Target, an acyltransferase from Bacteroidales (possibly one domain of it): MLIRDRLEIGKYTRIGFLSFFMDCDDHFTVNTDTLNVTRNKQPIVIGRYCWIACKTFVKKGVVLPDYTIVASANAVLTKDYSDIGEYCVLGGVPAKVIGRGIRRIYNWKAEARLKEYFDEHPEATTFDPGIADDQIDEYCLSNAIHL

Starting binder, a 94-residue minibinder: GVSEVAYTLLLVLRMIIADMDNKNLKKQIEKAIDKFEKSDDNSESSAQDFVKELNQILAEDAASGGSSSNGPFGRLEKVEIDKDGNLTFEFKDN

This is the structural model for those sequences.
């Protein structure tokens, strides 16, 4: 990673292999319409419970809300994403919202049961865990570390 | 929980040091990581003590004039764990 100022990472955020963080530009540019020069360094701020997939490029001034998923491979995060809200999936170059209302299940016990279920039911494409809206946090976040 | 802080701290710290140009500083940080992992104590108090050790290693390297530059990127200067378990990694630009 190439950090010249600051990197902030909320608790329980997972970062995939070969991801790259760069909080500065090496050179300056001028906007020909406004005649302004933009600051070259801007801290990177990643929220809590984010999942950044492998080979994600994170540019200066990126802010991710809590519970943001960055989809697999070669996404380039380019700006402050504070306005997208929670539970979004980002992807592409430049990265944009490609999904909403998606949460990673950190609960290793739930994951183990899900793997077993889909192995036993190869025709199934979905699973109903039988949870209400107010149980989603517990379902996703209990047993979040498998040591 | 407390183990969450230790997990994230080690993950990010390994990414920072992976291609660190300052070989001596890299080895000192790796040694501190190994000691922390072998302690089998992932409490928040143990993680805070580890961060104090890291910051002392960083301060001693800076004071010795070891390297004014860690290559094309800034020098890791400080690591903090806040009261909520969030991590900050501060760098000095070269």
């Amino acid at each position: 990673m190439l950090i010249r100022d600051r990197l902030e990472i909320g608790k329980y955020t997972r970062i995939g292999f070969l991801s790259f963080f760069m909080d500065c530009d090496d050179h300056f540019t001028v906007n020909t319409d406004t005649l302004n020069v933009t600051r070259n360094k801007q801290p990177i701020v990643i929220g809590r419970y984010c999942w950044i997939a492998c080979k994600t490029f994170v540019k200066k001034g990126v802010v991710l809300p809590d519970y943001t998923i960055v989809a697999s491979a070669n996404a380039v995060l380019t700006k402050d994403y504070s306005d997208i809200g929670e539970y979004c999936v980002l992807g592409g170059v430049p990265a944009k919202v490609i999904g909403r209302g998606i949460r990673r299940i950190y609960n290793w016990k739930a994951e183990a049961r899900l793997k077993e279920y889909f192995d036993e039911h190869p025709e199934a494409t979905t699973f109903d865990p039988g949870i209400a809206d107010d149980q989603i946090d517990e379902y996703c976040l209990s047993n979040a570390i498998h040591l | 929980g407390v183990s969450e802080v230790a997990y994230t701290l080690l993950l990010v710290l390994r990414m920072i040091i992976a291609d660190m140009d300052n070989k001596n500083l890299k080895k000192q940080i790796e040694k501190a990581i190994d000691k922390f992992e072998k302690s089998d104590d992932n409490s928040e108090s143990s993680a805070q003590d580890f961060v104090k050790e890291l910051n002392q290693i960083l301060a001693e390297d800076a004071a010795s004039g070891g390297s004014s530059s860690n290559g094309p990127f800034g020098r890791l200067e400080k690591v903090e764990i806040d009261k909520d378990g969030n991590l900050t990694f501060e760098f000095k630009d070269n």

Every structure and every change in binding discussed here is computed by a model; nothing has been measured at the bench, so read each outcome as a prediction.

Let's look at the site. On the target, it is the beginning of the chain: a stretch from Met1 to Ser19, with Phe21, Asp26 and Lys41 nearby and the chain's end, around His146, at the edge. The binder brings two main elements. Its second strand lines up with the target's, so that binder Leu87, Phe89 and Phe91 pair backbone to backbone with target Ile9, Leu7 and Asp5. Its first helix lays Leu11, Val12, Met15 and Ile16 against target Met1, Ile9, Ile15 and Phe21. A loop adds Pro72 and Phe73 over target Leu2, and binder Asp93 forms salt bridges with target Arg4 and Lys41.

Each candidate changes the best design so far. Try to guess each outcome before you hear it.

## Candidate 1: Glu4Phe + Gly85Ala + Leu87Glu + Thr88Arg

In the starting binder, Glu4 on the first helix rests on target Tyr12. The other three mutations sit in the second strand: Gly85 lies at the fringe near target Lys11, Leu87 pairs through its backbone with target Ile9, and Thr88 touches target Arg6 and Glu8.

Predicted affinity falls sharply, and the starting design stays in place. The model finds no binding pose it can trust, so there are no new contacts to read. One possible contributor is Thr88Arg, which brings a positive charge close to target Arg6, but four mutations arrive together and none can be blamed alone.

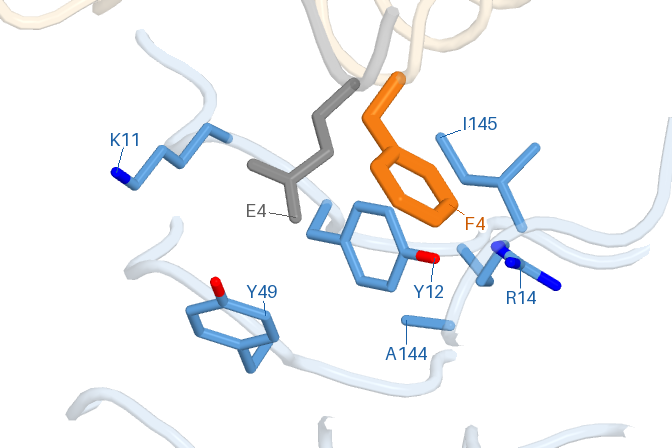
Glu4Phe near target Tyr12 and Arg14, with the old side chain in gray, the new one in orange and the target's residues in blue. Each close-up shows one of several predicted models, with close polar atoms joined by dashes; the description keeps to bonds found in a majority of the models.

## Candidate 2: Asp93Ala

This is a single mutation, in the loop after the binder's second strand. Asp93 packs against target Arg4 and forms salt bridges with both Arg4 and Lys41.

The mutation is predicted to be deleterious, so Asp93 stays. Ala93 keeps no steady contact with the target. The likely reason is charge: alanine cannot answer two positive residues the way an aspartate can.

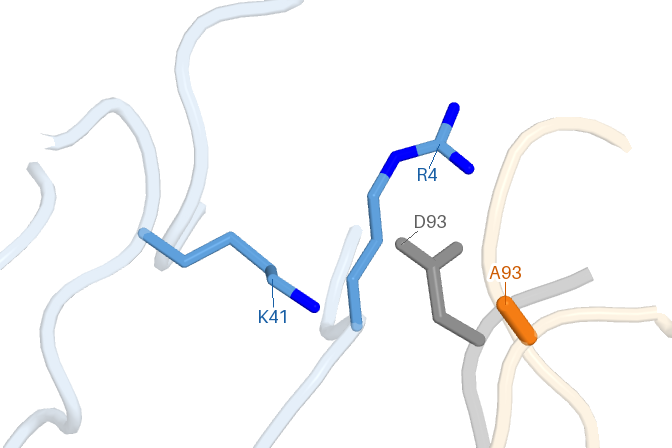
Asp93Ala beside target Arg4 and Lys41.

## Candidate 3: Leu11Tyr + Val12Leu

Both residues are on the binder's first helix. Leu11 packs on target Ile15, and its neighbor Val12 packs on target Ile9.

Together they are predicted to diminish binding, and the best design so far is unchanged. Yet Tyr11 looks busy: it touches target Ile15 and Phe17, and its side chain hydrogen-bonds to the backbone of Gly16 and Leu18. Leu12, meanwhile, leaves Ile9 for Ile15. Elsewhere, binder Phe73 picks up target Met1, while binder Tyr7 loses Arg14 and Met15 loses Phe21. Perhaps the larger side chains cost the helix more of its existing contacts than they repay.

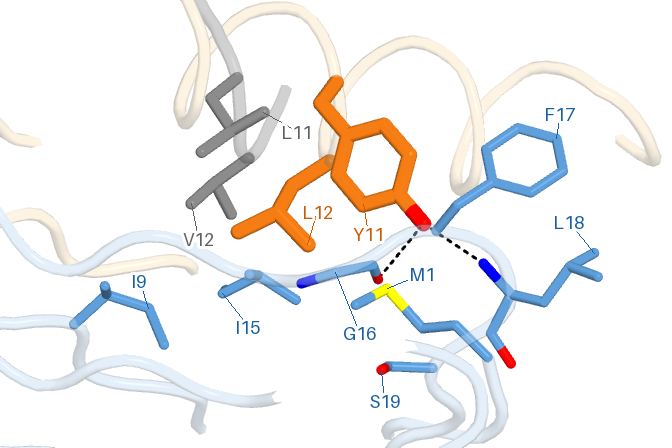
Leu11Tyr and Val12Leu against target Ile9, Ile15, Gly16, Phe17 and Leu18.

## Candidate 4: Ile16Tyr + Phe89Trp + Phe91Trp + Asp93Glu

Ile16, on the first helix, packs on target Met1. Phe89 and Phe91, on the second strand, pair through their backbones with target Leu7 and Asp5, and Phe91 also covers Ile3, Arg4 and Asp5. Asp93 holds the salt bridges to Arg4 and Lys41.

Binding is predicted to drop by a large margin, and none of the four is kept. Again there is no reliable pose, hence no new contacts. Three of the mutations add aromatic bulk, which may be hard to fit in together; which of the four does the harm remains open.

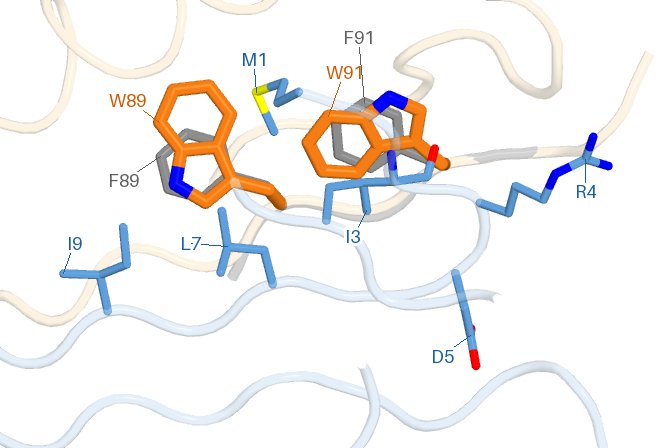
Phe89Trp and Phe91Trp over target Ile3, Arg4, Asp5 and Leu7.

## Candidate 5: Phe73Met + Phe91Trp

Tryptophan returns at position 91, this time with a loop mutation. Phe73 packs on target Leu2; Phe91 makes the contacts we have just described.

The pair is predicted to be neutral, and the best design so far carries on without it. Met73 still covers target Leu2 and adds Arg4. Trp91 stays on Ile3 and Arg4 and keeps its backbone pairing with Asp5. Binder Thr8 gains a contact with target Ile9, while Asp93 no longer packs on Arg4. Both mutations swap one large nonpolar side chain for another, which fits the lack of change.

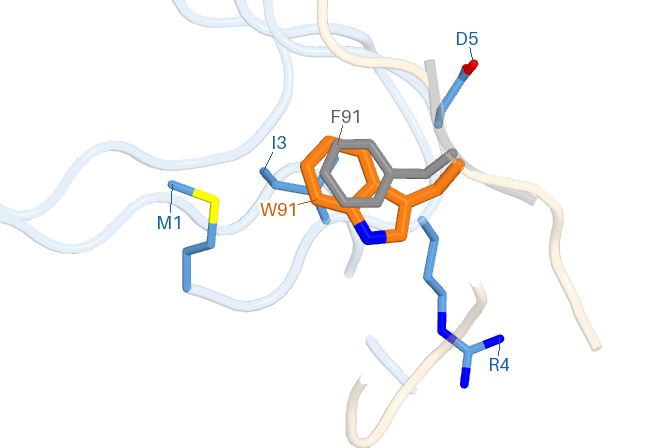
Phe91Trp over target Ile3, Arg4 and Asp5.

## Candidate 6: Tyr7Val + Leu11Lys + Phe73Tyr + Glu90Asp

Two mutations fall on the first helix, where Tyr7 packs on target Arg14 and Leu11 on target Ile15. Phe73, in the loop, covers target Leu2. Glu90, on the second strand, packs on target Arg6.

Predicted affinity rises, and all four mutations are carried forward. Val7 now only grazes target His146. Lys11 still packs on Ile15 and its side chain hydrogen-bonds to that residue's backbone. Tyr73 covers Leu2, Arg4 and Asp26, with a hydrogen bond to Asp26 and another from its own backbone to Arg4. Asp90 forms a salt bridge with Arg6, and binder Glu4 reaches His146. The new polar and charged contacts may explain the gain, though the credit cannot be divided among the four.

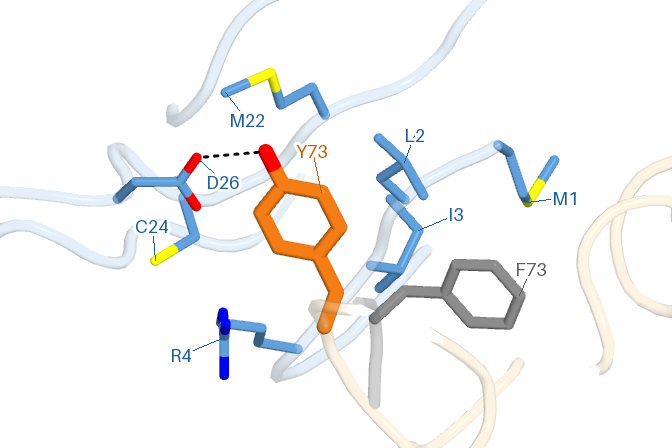
Phe73Tyr near target Leu2, Arg4 and Asp26.

## Candidate 7: Phe91Glu

Position 91 now changes on its own. Phe91 still packs on target Ile3, Arg4 and Asp5 and pairs with Asp5 through its backbone.

This mutation is predicted to be strongly deleterious, and Phe91 remains. The model offers no dependable pose to examine. A plausible reason is that glutamate replaces a nonpolar side chain with a negative charge next to target Asp5, and nearby Arg4 does not seem to make up for it.

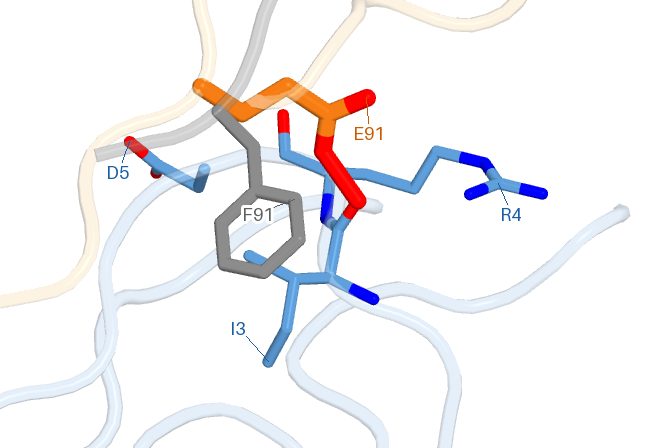
Phe91Glu beside target Ile3, Arg4 and Asp5.

## Candidate 8: Asp19Glu + Leu87Val + Phe91Arg + Asp93Ser

Asp19, late in the first helix, hydrogen-bonds through its side chain to the backbone of target Met1. Leu87 pairs with target Ile9, Phe91 with Asp5, and Asp93 is the salt-bridge partner of Arg4 and Lys41.

The combination is predicted to diminish binding severely, so the best design so far stands. With no confident placement, the new contacts are unknown. Asp93Ser removes a negative charge facing two positive residues, as Asp93Ala did in candidate 2, so it may contribute; the shares of the other three cannot be separated.

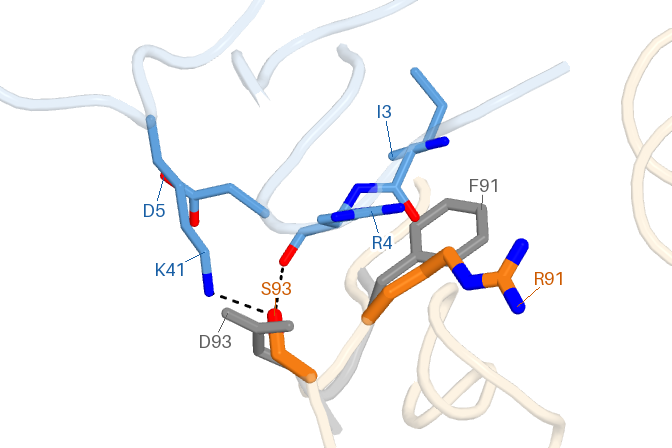
Phe91Arg and Asp93Ser near target Arg4, Asp5 and Lys41.

## Candidate 9: Pro72Lys + Phe91Ala

Pro72, in the loop, makes a hydrogen bond from its backbone to target Arg4. Phe91 has its familiar place over Ile3, Arg4 and Asp5.

The pair is predicted to be beneficial, and both mutations join the best design so far. Lys72 holds no steady contact with the target. Ala91 still touches Ile3 and Arg4 and keeps the backbone pairing with Asp5, while binder Asp93 stops packing on Arg4. The contacts shrink, if anything, so they do not explain the gain, nor do they say which mutation brings it.

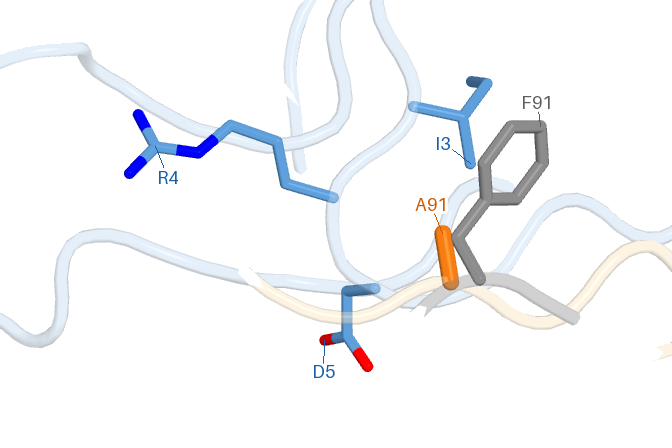
Phe91Ala over target Ile3, Arg4 and Asp5.

## Candidate 10: Met15Leu + Asp84Trp + Thr88Gln + Ala91Thr

Met15, on the first helix, packs on target Met1 and Phe21. Asp84 sits at the fringe near target Lys11, Thr88 packs on Arg6, and the new Ala91 touches Ile3 and Arg4.

Predicted affinity falls steeply, and all four are dropped. The pose is too uncertain to interpret. Asp84Trp does remove a negative charge from the neighborhood of a target lysine, which may hurt, but nothing here isolates it from its three companions.

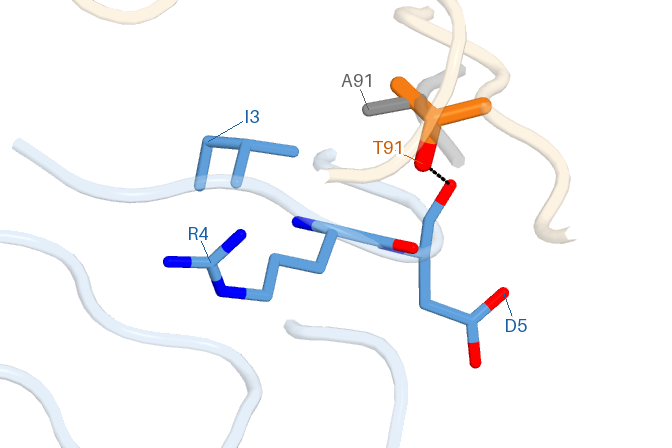
Ala91Thr near target Ile3, Arg4 and Asp5.

## Candidate 11: Ala91Val

Here is position 91 alone once more. Ala91 packs on target Ile3 and Arg4 and pairs with Asp5 through its backbone.

Valine is predicted to be deleterious, and alanine stays. Val91 keeps those contacts and the pairing, and even adds packing on Asp5. Away from the mutation, binder Val5 loses target Lys11. The local contacts do not account for the drop; a fuller contact list is evidently no guarantee of a better prediction.

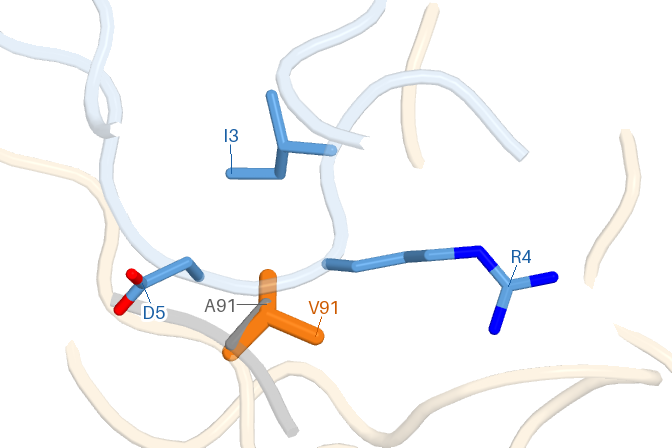
Ala91Val over target Ile3, Arg4 and Asp5.

## Candidate 12: Asp90Thr

Asp90, which arrived with candidate 6, forms a salt bridge with target Arg6. Threonine has no charge to offer in its place.

Even so, the mutation is predicted to be neutral, and Asp90 is retained. Thr90 only brushes target Asp5 and Arg6, while its neighbor Thr88 gains packing on target Glu8. That new contact may offset the lost salt bridge, which in any case does not look decisive here.

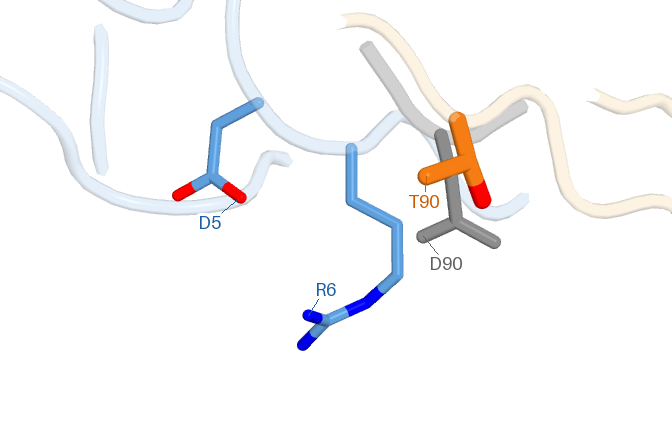
Asp90Thr beside target Asp5 and Arg6.

## Candidate 13: Gln48Arg

We move to the binder's third helix. Gln48 has no steady contact with the target.

Predicted affinity rises, and Arg48 is carried forward. The new arginine makes no steady contact either. Since this mutation stands alone, the predicted gain belongs to it, but the interface gives no reason for it.

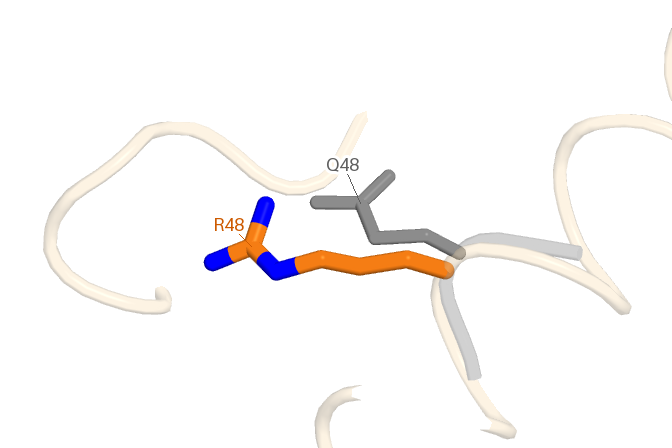
Gln48Arg on the binder's third helix, with no target residue close enough to be drawn.

## Candidate 14: Met15Gln + Ser67Ala

Met15 is back, packed on target Met1 and Phe21. Ser67 is a loop residue with no steady target contact.

Together these mutations are predicted to weaken binding, and neither is kept. Gln15 holds on to Met1 but loses Phe21. Binder Val5 loses Lys11, Val12 loses Ile9, and Asp19 loses its hydrogen bond to Met1; in return, Glu4 gains Leu147 and Thr8 gains Ile9. A polar glutamine probably suits this nonpolar patch less well than methionine, although Ser67Ala is not ruled out as a contributor.

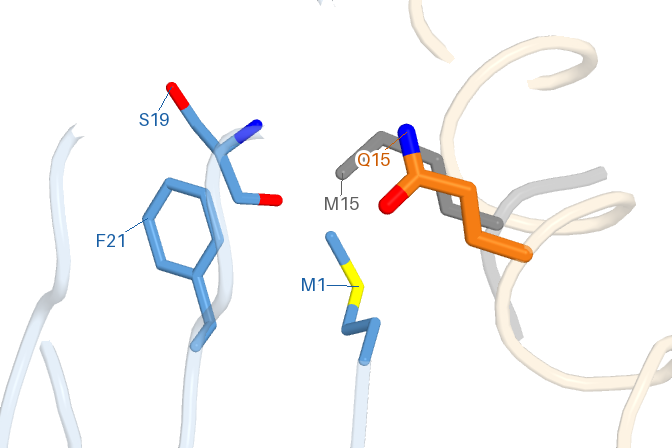
Met15Gln near target Met1 and Phe21.

## Candidate 15: Glu4Gln + Val12Gly + Ile16Ala + Glu44Asp

Glu4 now packs on target Tyr12 and His146 and forms a salt bridge with Arg14. Val12 covers Met1 and Ile9, Ile16 covers Met1, and Glu44, on the third helix, forms a salt bridge with Lys11.

The set is predicted to be heavily deleterious, and the best design so far keeps all four original residues. Gln4 still contacts Tyr12 and hydrogen-bonds to Arg14, and its backbone pairs with that of Leu147. But Gly12 and Ala16 scarcely reach Met1, and Asp44 loses Lys11. Binder Val5 also loses Lys11, while Thr8 gains Ile9. Lost nonpolar surface and lost charge pairing are both likely factors, in unknown proportion.

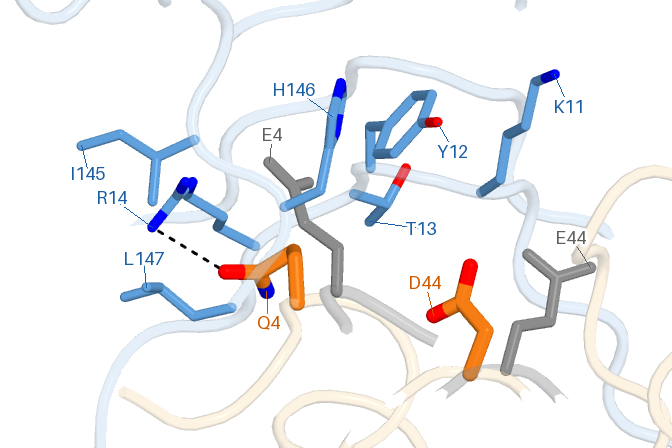
Glu4Gln and Glu44Asp around target Lys11, Tyr12, Arg14 and Leu147.

## Candidate 16: Leu10Lys

Leu10 is on the first helix but has no steady contact with the target.

Its replacement is predicted to diminish binding, and leucine stays. Lys10 does not touch the target steadily either. Around it, binder Met15 gains target Ser19, while Val5 and Glu44 both lose Lys11. The missing Glu44 salt bridge may be part of the cost, but how a mutation at position 10 leads to it is not clear from the contacts.

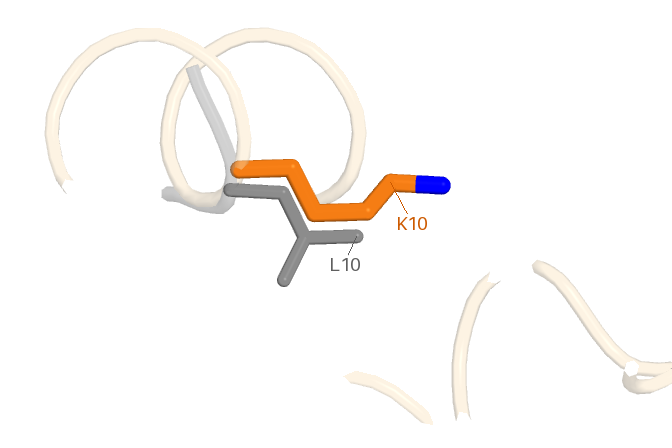
Leu10Lys on the binder's first helix, with no target residue close enough to be drawn.

## Candidate 17: Ser45Asp

Ser45 is next to Glu44 on the third helix, and it makes no steady contact with the target.

Aspartate here is predicted to be neutral, so the best design so far is left as it is. Asp45 makes no steady contact either, which is consistent with the flat result.

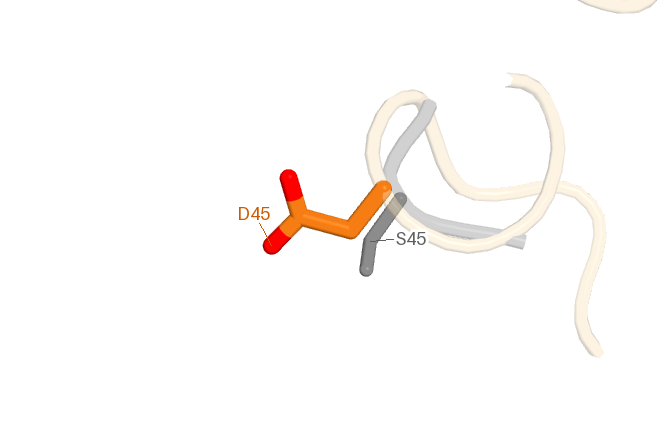
Ser45Asp on the binder's third helix, with no target residue close enough to be drawn.

## Where the design stands

The overall best is candidate 13, which carries Tyr7Val, Leu11Lys, Gln48Arg, Pro72Lys, Phe73Tyr, Glu90Asp and Phe91Ala. Its predicted affinity is far above that of the starting design.

Final binder: GVSEVAVTLLKVLRMIIADMDNKNLKKQIEKAIDKFEKSDDNSESSARDFVKELNQILAEDAASGGSSSNGKYGRLEKVEIDKDGNLTFDAKDN

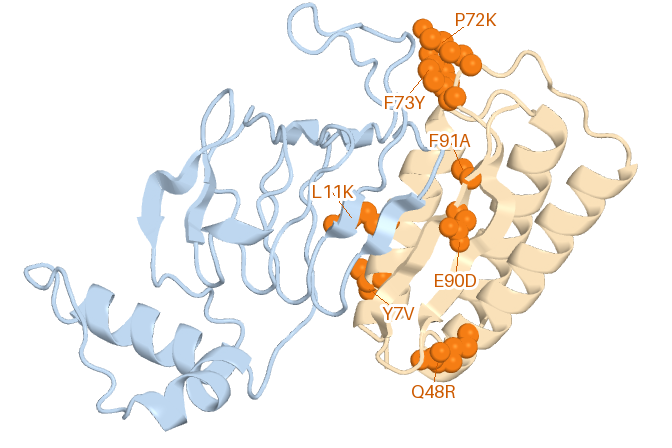
The whole final complex, with the target in pale blue, the binder in pale orange and the side chains that differ from the start as orange spheres.

## What this target wants from a binder

The predictions favor a strand that pairs with the target's own, through binder positions 87, 89 and 91. At 91, the side chain matters as well as the pairing. Alanine is in the best design, valine is predicted to be worse than alanine, and glutamate is strongly unfavorable in place of phenylalanine. Tryptophan is neutral in one pair, while arginine and threonine appear only in failing combinations. A small nonpolar residue is the sensible choice, and a negative charge is one to avoid.

On the first helix, positions 12, 15 and 16 call for nonpolar side chains against target Met1, Ile9 and Phe21. The predictions go against trimming 12 and 16 or making 15 polar, though always in company with other mutations. Position 11 accepts lysine within a favorable set.

Charge matters at the edges. Asp93 faces target Arg4 and Lys41, and its loss alone is predicted to hurt. Glu4 and Glu44 face Arg14 and Lys11, and are best left acidic, though that evidence is less direct. Asp90 pairs with Arg6 but looks replaceable.

In the loop, Tyr73 belongs to a favorable set and still covers Leu2 in the final model, where its contact with Asp26 no longer appears.

Finally, keep some humility about residues away from the interface. Arg48 is predicted to help and Lys10 to hurt, and neither touches the target steadily.